Nanobody design against a nuclear transport factor 2 family protein

The target was a nuclear transport factor 2 family protein from the FCB group, possibly a single domain of it.

Target sequence: MPRFFLPSLILLMSVYVLPADAQTTAPSSAAQSTAETPDDAAGVEAAVEDYLLGLYDAAPERIERSVSRDLVKYGFWRSSPDADYRSSPMNYEQLYALAERWNMDNRQGIDEYSLREIVVYDVLDKTAVAKLTADWGIDYFQLEKIEGKWMIRHVIWQSAPLD

Starting nanobody, numbered sequentially along the chain: EVQLVESGGGLVQPGGSLRLSCAASGRTRFVKAMGWYRQAPGKGRELVAGISRGGKILGYADSVKGRFTISRDNAKNTLYLQMNSLRPEDTAVYYCAFEVSLFGGIDYVEYYYWGQGTLVTVSS

Modelled complex:
Amino acid sequence: MPRFFLPSLILLMSVYVLPADAQTTAPSSAAQSTAETPDDAAGVEAAVEDYLLGLYDAAPERIERSVSRDLVKYGFWRSSPDADYRSSPMNYEQLYALAERWNMDNRQGIDEYSLREIVVYDVLDKTAVAKLTADWGIDYFQLEKIEGKWMIRHVIWQSAPLD
Amino acid sequence: EVQLVESGGGLVQPGGSLRLSCAASGRTRFVKAMGWYRQAPGKGRELVAGISRGGKILGYADSVKGRFTISRDNAKNTLYLQMNSLRPEDTAVYYCAFEVSLFGGIDYVEYYYWGQGTLVTVSS
Repeated sequence: MPRFFLPSLILLMSVYVLPADAQTTAPSSAAQSTAETPDDAAGVEAAVEDYLLGLYDAAPERIERSVSRDLVKYGFWRSSPDADYRSSPMNYEQLYALAERWNMDNRQGIDEYSLREIVVYDVLDKTAVAKLTADWGIDYFQLEKIEGKWMIRHVIWQSAPLD
Repeated sequence: EVQLVESGGGLVQPGGSLRLSCAASGRTRFVKAMGWYRQAPGKGRELVAGISRGGKILGYADSVKGRFTISRDNAKNTLYLQMNSLRPEDTAVYYCAFEVSLFGGIDYVEYYYWGQGTLVTVSS
């Protein structure tokens, strides 16, 4: 079964944010009240990337700048197809500590082929939703914009499906 | 789920060659590493060769170094084992295995998918 194709529009915006010229074609500020700007979508993507690289690179300062102190995170994981899922709540402090140790000394074997798939589903002026697929599984995010900065507020995640 | 099907086994004379294939299907995007294992009659299952999802050779058993080559075709989602200069002691059922790394709370957890195996017999 083919997966939902990633929107070419989102991939195009992501690619334009990455080029060495840094300056993508920025949207006109004239329409701010009626549409999200490229800065908002880029900010959402940047927050999710900081979350990802906070864990991959053992860089908890990326968690500090992208994740709300009031984080609510809840996950489901299991060790085999025959095991029941276990639930695992996690607050900000626990996520910060996880970032320090999860891939310390690259014990998870992260490389250029590791999963780094970010999908931004919707971005409004104050809230957004996104998805990350990483080597540990799939994370769904709700983000909020606080004083001009996009911050992750809620995460529901699961380990890689085995069945 | 990941499903693995081995093929290419058979009867071969000493000094001969065989190429094993392992066709993978299903949800393979979380696979981190793949390998070939073998089990001779009355013995435990041993690792023969391993390769990372990016194509880095992880290692060979000492008994097969220089004779066996592991490789992967990412486009076909297929793992190969080229076996040259075969010896009677290479007689075994050969299994492919695909490793998924799981995050179990705060600890790393491994899970392996296994194929059904393909028999290799090396005899005169």

All structures and binding effects here were predicted by computation, and none was measured.

The first design combined R27I and K32P in CDR1. After these mutations, the binder was predicted to bind far more loosely. R27 had rested against target P161 and hydrogen-bonded to the backbone of target D163, while K32 had bonded to the backbone of target Q108. Neither new side chain can donate such a bond, and proline may also have distorted the loop. The model found no reliable pose, and the starting nanobody remained the current lead.

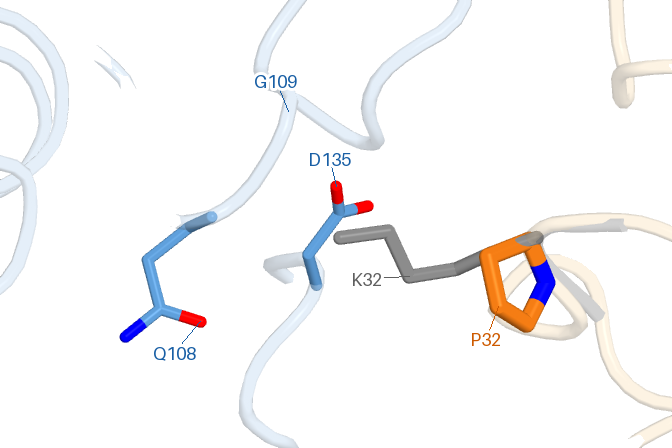
K32P overlaid on the earlier pose near target Q108, G109 and D135, with the old side chain gray, the new one orange and target residues blue. Each close-up shows one of several predicted models, with close polar atoms joined by dashes; only those that persist from model to model count as bonds in the text.

Next came R29A and F30H, also in CDR1. Here the pair lowered predicted binding. R29 had formed a salt bridge with target E117, and F30 had sat among target L115, T133, G137, I138, A160 and P161. Alanine cannot make that bridge, and polar histidine may have suited the largely nonpolar patch poorly. No new pose could be trusted, and both mutations were dropped.

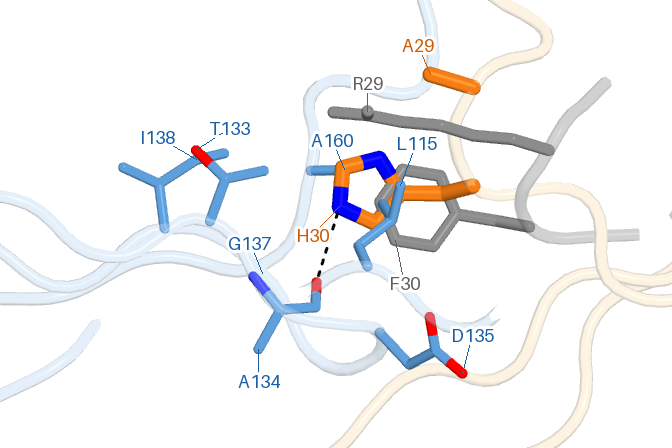
F30H and R29A, with target residues including L115, T133, I138 and A160.

Per the model, R29P with the CDR3 mutation F103M probably impaired recognition of the target severely. F103 had lain against target L98, W102, W136 and W157, a tryptophan-rich surface that methionine may have covered less well than a flat ring. Proline removed the bridge to target E117 and restricted the CDR1 backbone. With no dependable pose, the two effects could not be separated, and neither mutation was kept.

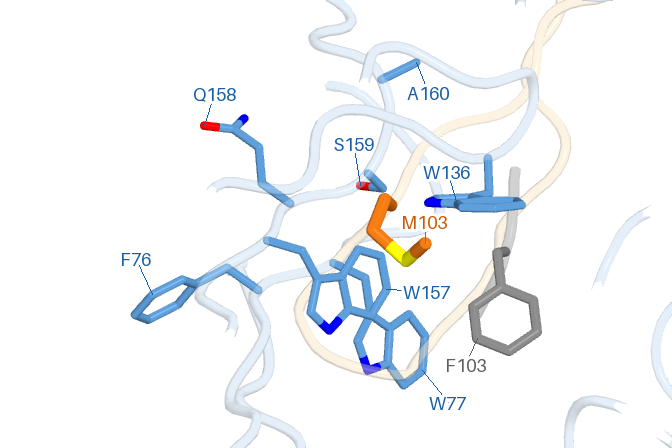
F103M overlaid on the earlier pose, near target W77, W136 and W157.

After F30V and K32L, the binder was expected to bind much more weakly. Valine is nonpolar but short, and may not have spanned the patch from target L115 to P161 as F30 had. Leucine could not replace the hydrogen bond from K32 to target Q108. The binder's placement became uncertain, and the current lead stood.

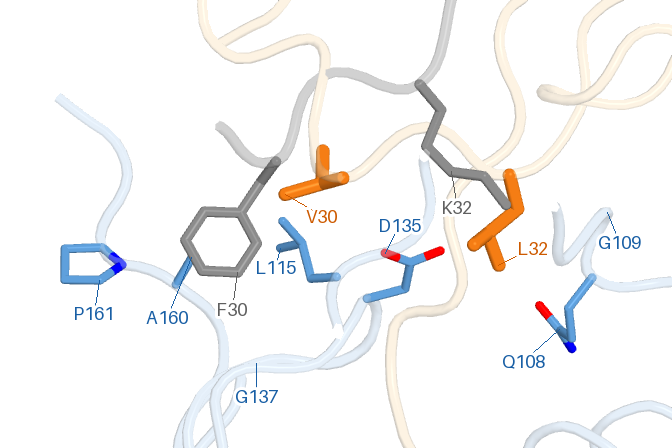
F30V and K32L, with target residues including Q108, L115, A160 and P161.

The following design put two tyrosines in CDR3, F103Y and I106Y. Here predicted binding stayed about level. I106 had only grazed target R101 and R107, whereas Y106 reached target M90 and hydrogen-bonded to target Q94. However, the pose shifted: Y103 kept target L98 and W102 but lost W136 and W157, and binder R53 lost its hydrogen bond to target S114. Gains and losses may have cancelled, and the pair was not adopted.

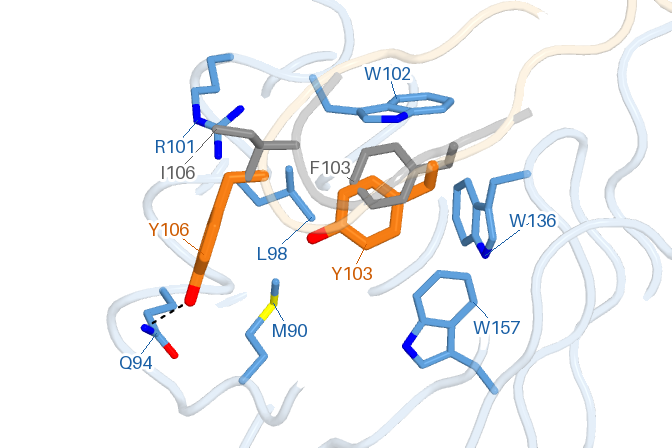
F103Y and I106Y, with target residues including M90, Q94, L98 and W102.

Per the model, F103W and Y111L in CDR3 probably impaired recognition. Tryptophan may have been too bulky for the site F103 had occupied beside target W102 and W136. Y111 had lain against target S80 and P81, and leucine gave up the kind of ring that stacks well on proline. No convincing pose was available to check either idea, and both mutations were discarded.

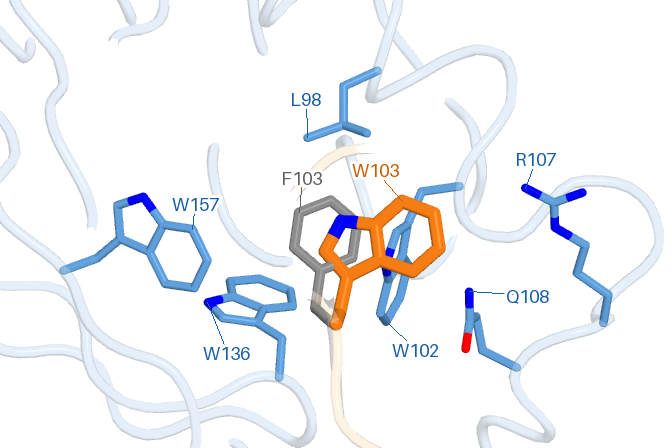
F103W overlaid on the earlier pose, near target L98, W102, W136 and W157.

After R29W and the CDR2 mutation R53S, the binder was expected to bind far more loosely. R53 had leaned on target Y113 and S114, hydrogen-bonded to S114 and formed a salt bridge with target D135. Serine has neither the reach nor the charge to do all this, and R29W removed the bridge to target E117 as well. Losing both charge pairs may explain why no clear pose emerged, and the current lead was unchanged.

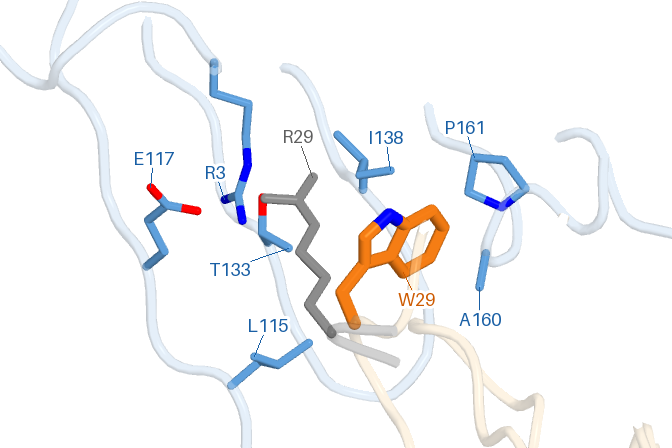
R29W overlaid on the earlier pose, near target L115, E117 and T133.

The next design paired R29H with Y111L. Here computed binding fell sharply. Histidine, shorter than arginine and mostly uncharged, was unlikely to keep the bridge to target E117, and leucine again replaced the ring beside target S80 and P81. The pose was unreliable and the pair was set aside. Both designs carrying Y111L had now fared worse, though each had a second mutation.

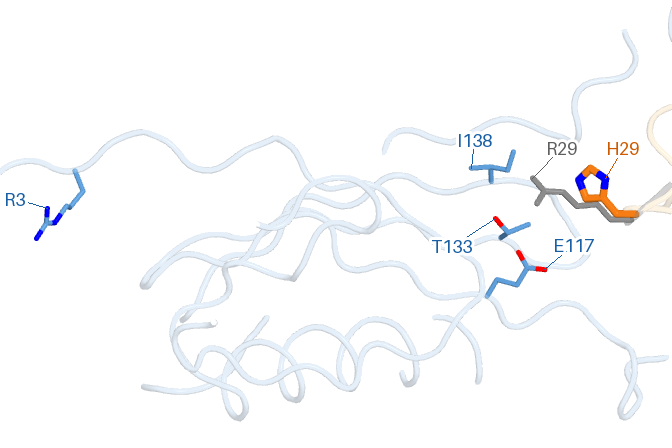
R29H with target R3, E117, T133 and I138.

Per the model, G104A and I106L in CDR3 probably enhanced recognition. G104 had only brushed target W77, and A104 made no consistent contact in this design. L106 settled against target L98, where I106 had merely skimmed target R101 and R107, while binder F103 lost its own contact with L98. Leucine's branching may have fitted this target helix better, or alanine may have steadied the loop. The design became the current lead, carrying both mutations forward.

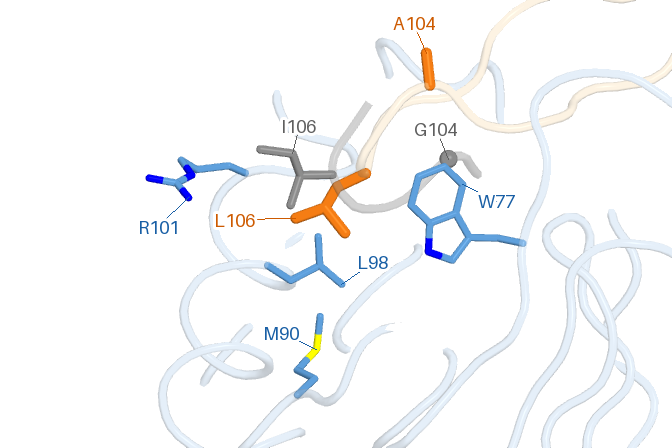
I106L and G104A with target W77, M90, L98 and R101.

After F30L in CDR1 and D107E in CDR3, the binder was predicted to bind far more loosely than the current lead. Leucine kept the nonpolar character of F30 but lacked its broad ring, which had covered the patch around target L115, I138 and P161. Binder D107 had made only glancing contact with target R107, and glutamate preserved its charge, so the lost ring seemed the likelier cause. The pose was too uncertain to confirm this, and neither mutation was retained.

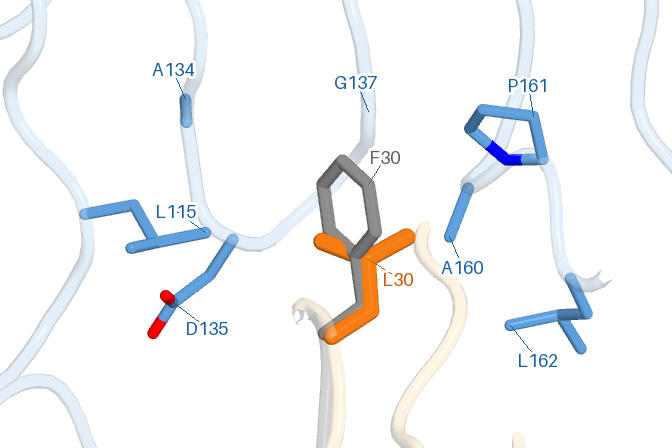
F30L overlaid on the earlier pose, near target L115, G137, A160 and P161.

R29W was then tried with F30Y. Here predicted binding dropped steeply. In the current lead, R29 had bridged to target E117 and touched target T133, and tryptophan traded its charge for bulk. Tyrosine kept the ring at position 30 but added a hydroxyl, for which the patch around target G137 and A160 may have had no room. No credible pose was found, and the current lead stayed.

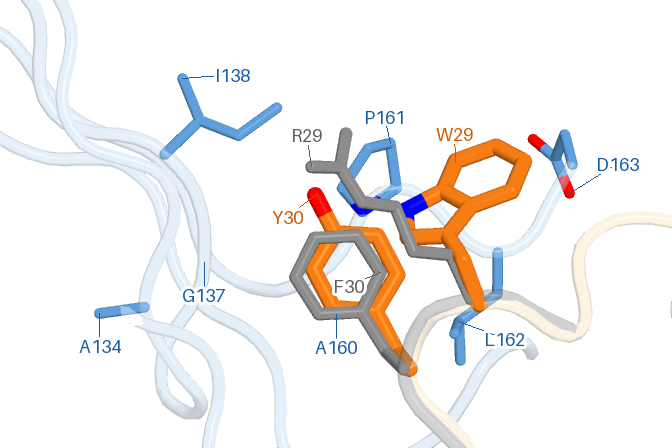
F30Y and R29W overlaid on the earlier pose, near target G137, I138, A160 and P161.

Per the model, R29L with the CDR3 mutation Y112F probably improved recognition. L29 gave up the salt bridge to target E117 and the contact with T133, and instead lay against target L115, plausibly extending the nonpolar contact made by binder F30. Position 112 had no consistent target contact before or after, and binder Y108 loosened its contact with target Q108. The bridge was thus dispensable, which suggested that earlier losses involving position 29 reflected the particular replacement or its partner mutation. This design became the current lead.

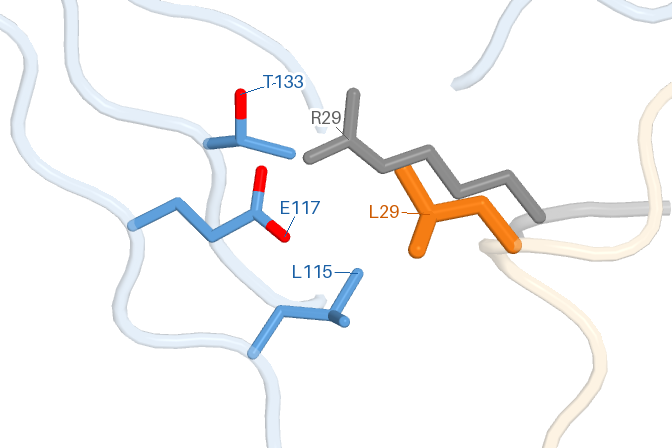
R29L with target L115, E117 and T133.

After F103Y and Y108T in CDR3, the binder was predicted to bind more tightly. By then F103 lay against target W102, Q108, D135 and W136, and Y103 kept all of these. Binder T108, like the tyrosine before it, only grazed target Q108, while binder L106 gained contact with target W102. These small changes did not clearly explain the gain, and since F103Y had earlier appeared in a design that merely held level, it could not be credited alone. Both mutations entered the current lead.

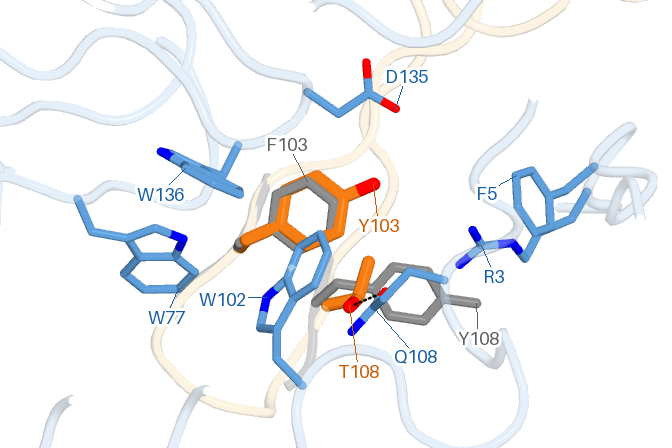
F103Y and Y108T, with target residues including W102, Q108, D135 and W136.

Another design combined R27F in CDR1 with L102F in CDR3. Here expected binding was greatly reduced. R27 had rested on target P161, and L102 had fitted against target S79 and L162. Rigid rings may have crowded these loop residues, and R27F also removed a positive charge near the target's acidic C-terminal end. The model could not place the binder reliably, and the pair was dropped.

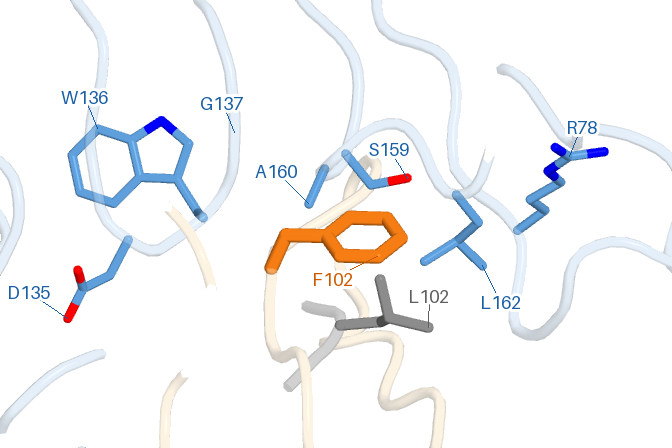
L102F overlaid on the earlier pose, near target R78, W136, A160 and L162.

Per the model, Y103L and L106R probably impaired recognition severely. L103 kept target W102 and W136 and picked up W157, but lost Q108 and D135. L106 had packed against target L98, R101 and W102, with a backbone hydrogen bond to target R107, whereas R106 only skimmed L98 and W102. Its charge may have been unwelcome on a nonpolar surface flanked by arginines. Binder L102 gained target A160, but binder R53 lost its bond to target S114. Neither mutation was kept.

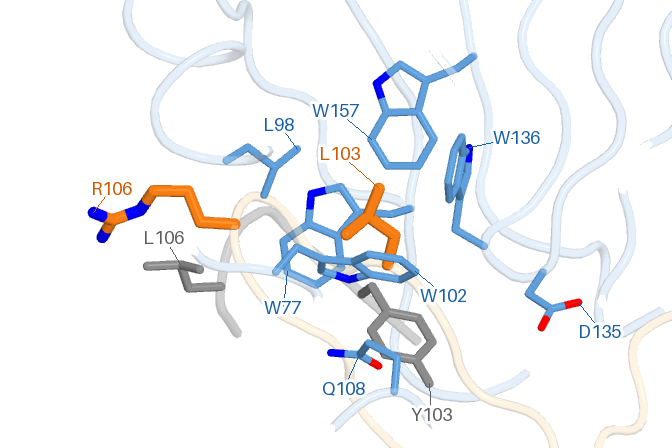
Y103L and L106R, with target residues including L98, W102, Q108 and W136.

The best design overall carried R29L, F103Y, G104A, I106L, Y108T and Y112F. It was predicted to bind far better than the starting nanobody, with a confidently modelled interface in which A104 now rested on target W77.

Final sequence: EVQLVESGGGLVQPGGSLRLSCAASGRTLFVKAMGWYRQAPGKGRELVAGISRGGKILGYADSVKGRFTISRDNAKNTLYLQMNSLRPEDTAVYYCAFEVSLYAGLDTVEYFYWGQGTLVTVSS

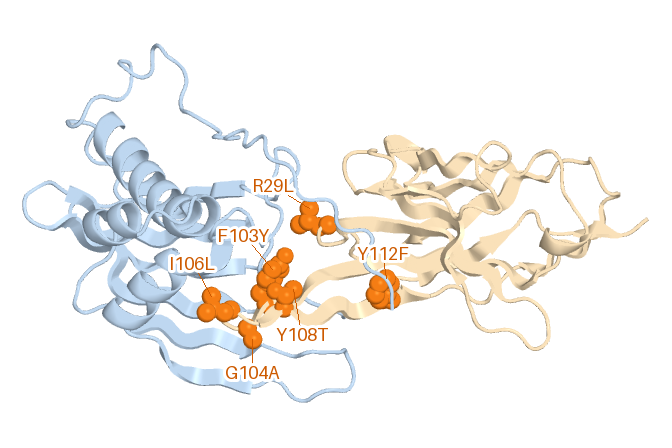
The final complex, with the target pale blue, the binder pale orange and side chains that differ from the start shown as orange spheres.

With the caveat that mutations always came in pairs, the predictions favored a binder that covered two largely nonpolar sites. At the first, around target L115, I138 and P161, they favored phenylalanine at binder position 30 with leucine beside it at 29. At the second, around target L98, W102 and W136, they favored tyrosine or phenylalanine at 103, alanine at 104 and leucine at 106. They also favored keeping binder R53 for target S114 and D135, K32 for the target Q108 backbone, R27 for target P161, L102 for target S79 and L162, and Y111 for target S80 and P81.

The changes to avoid, by the same predictions, were histidine, valine, leucine or tyrosine at binder position 30, methionine, leucine or tryptophan at 103, arginine at 106, proline at 29 or 32, and bulky rings at 27, 29 or 102.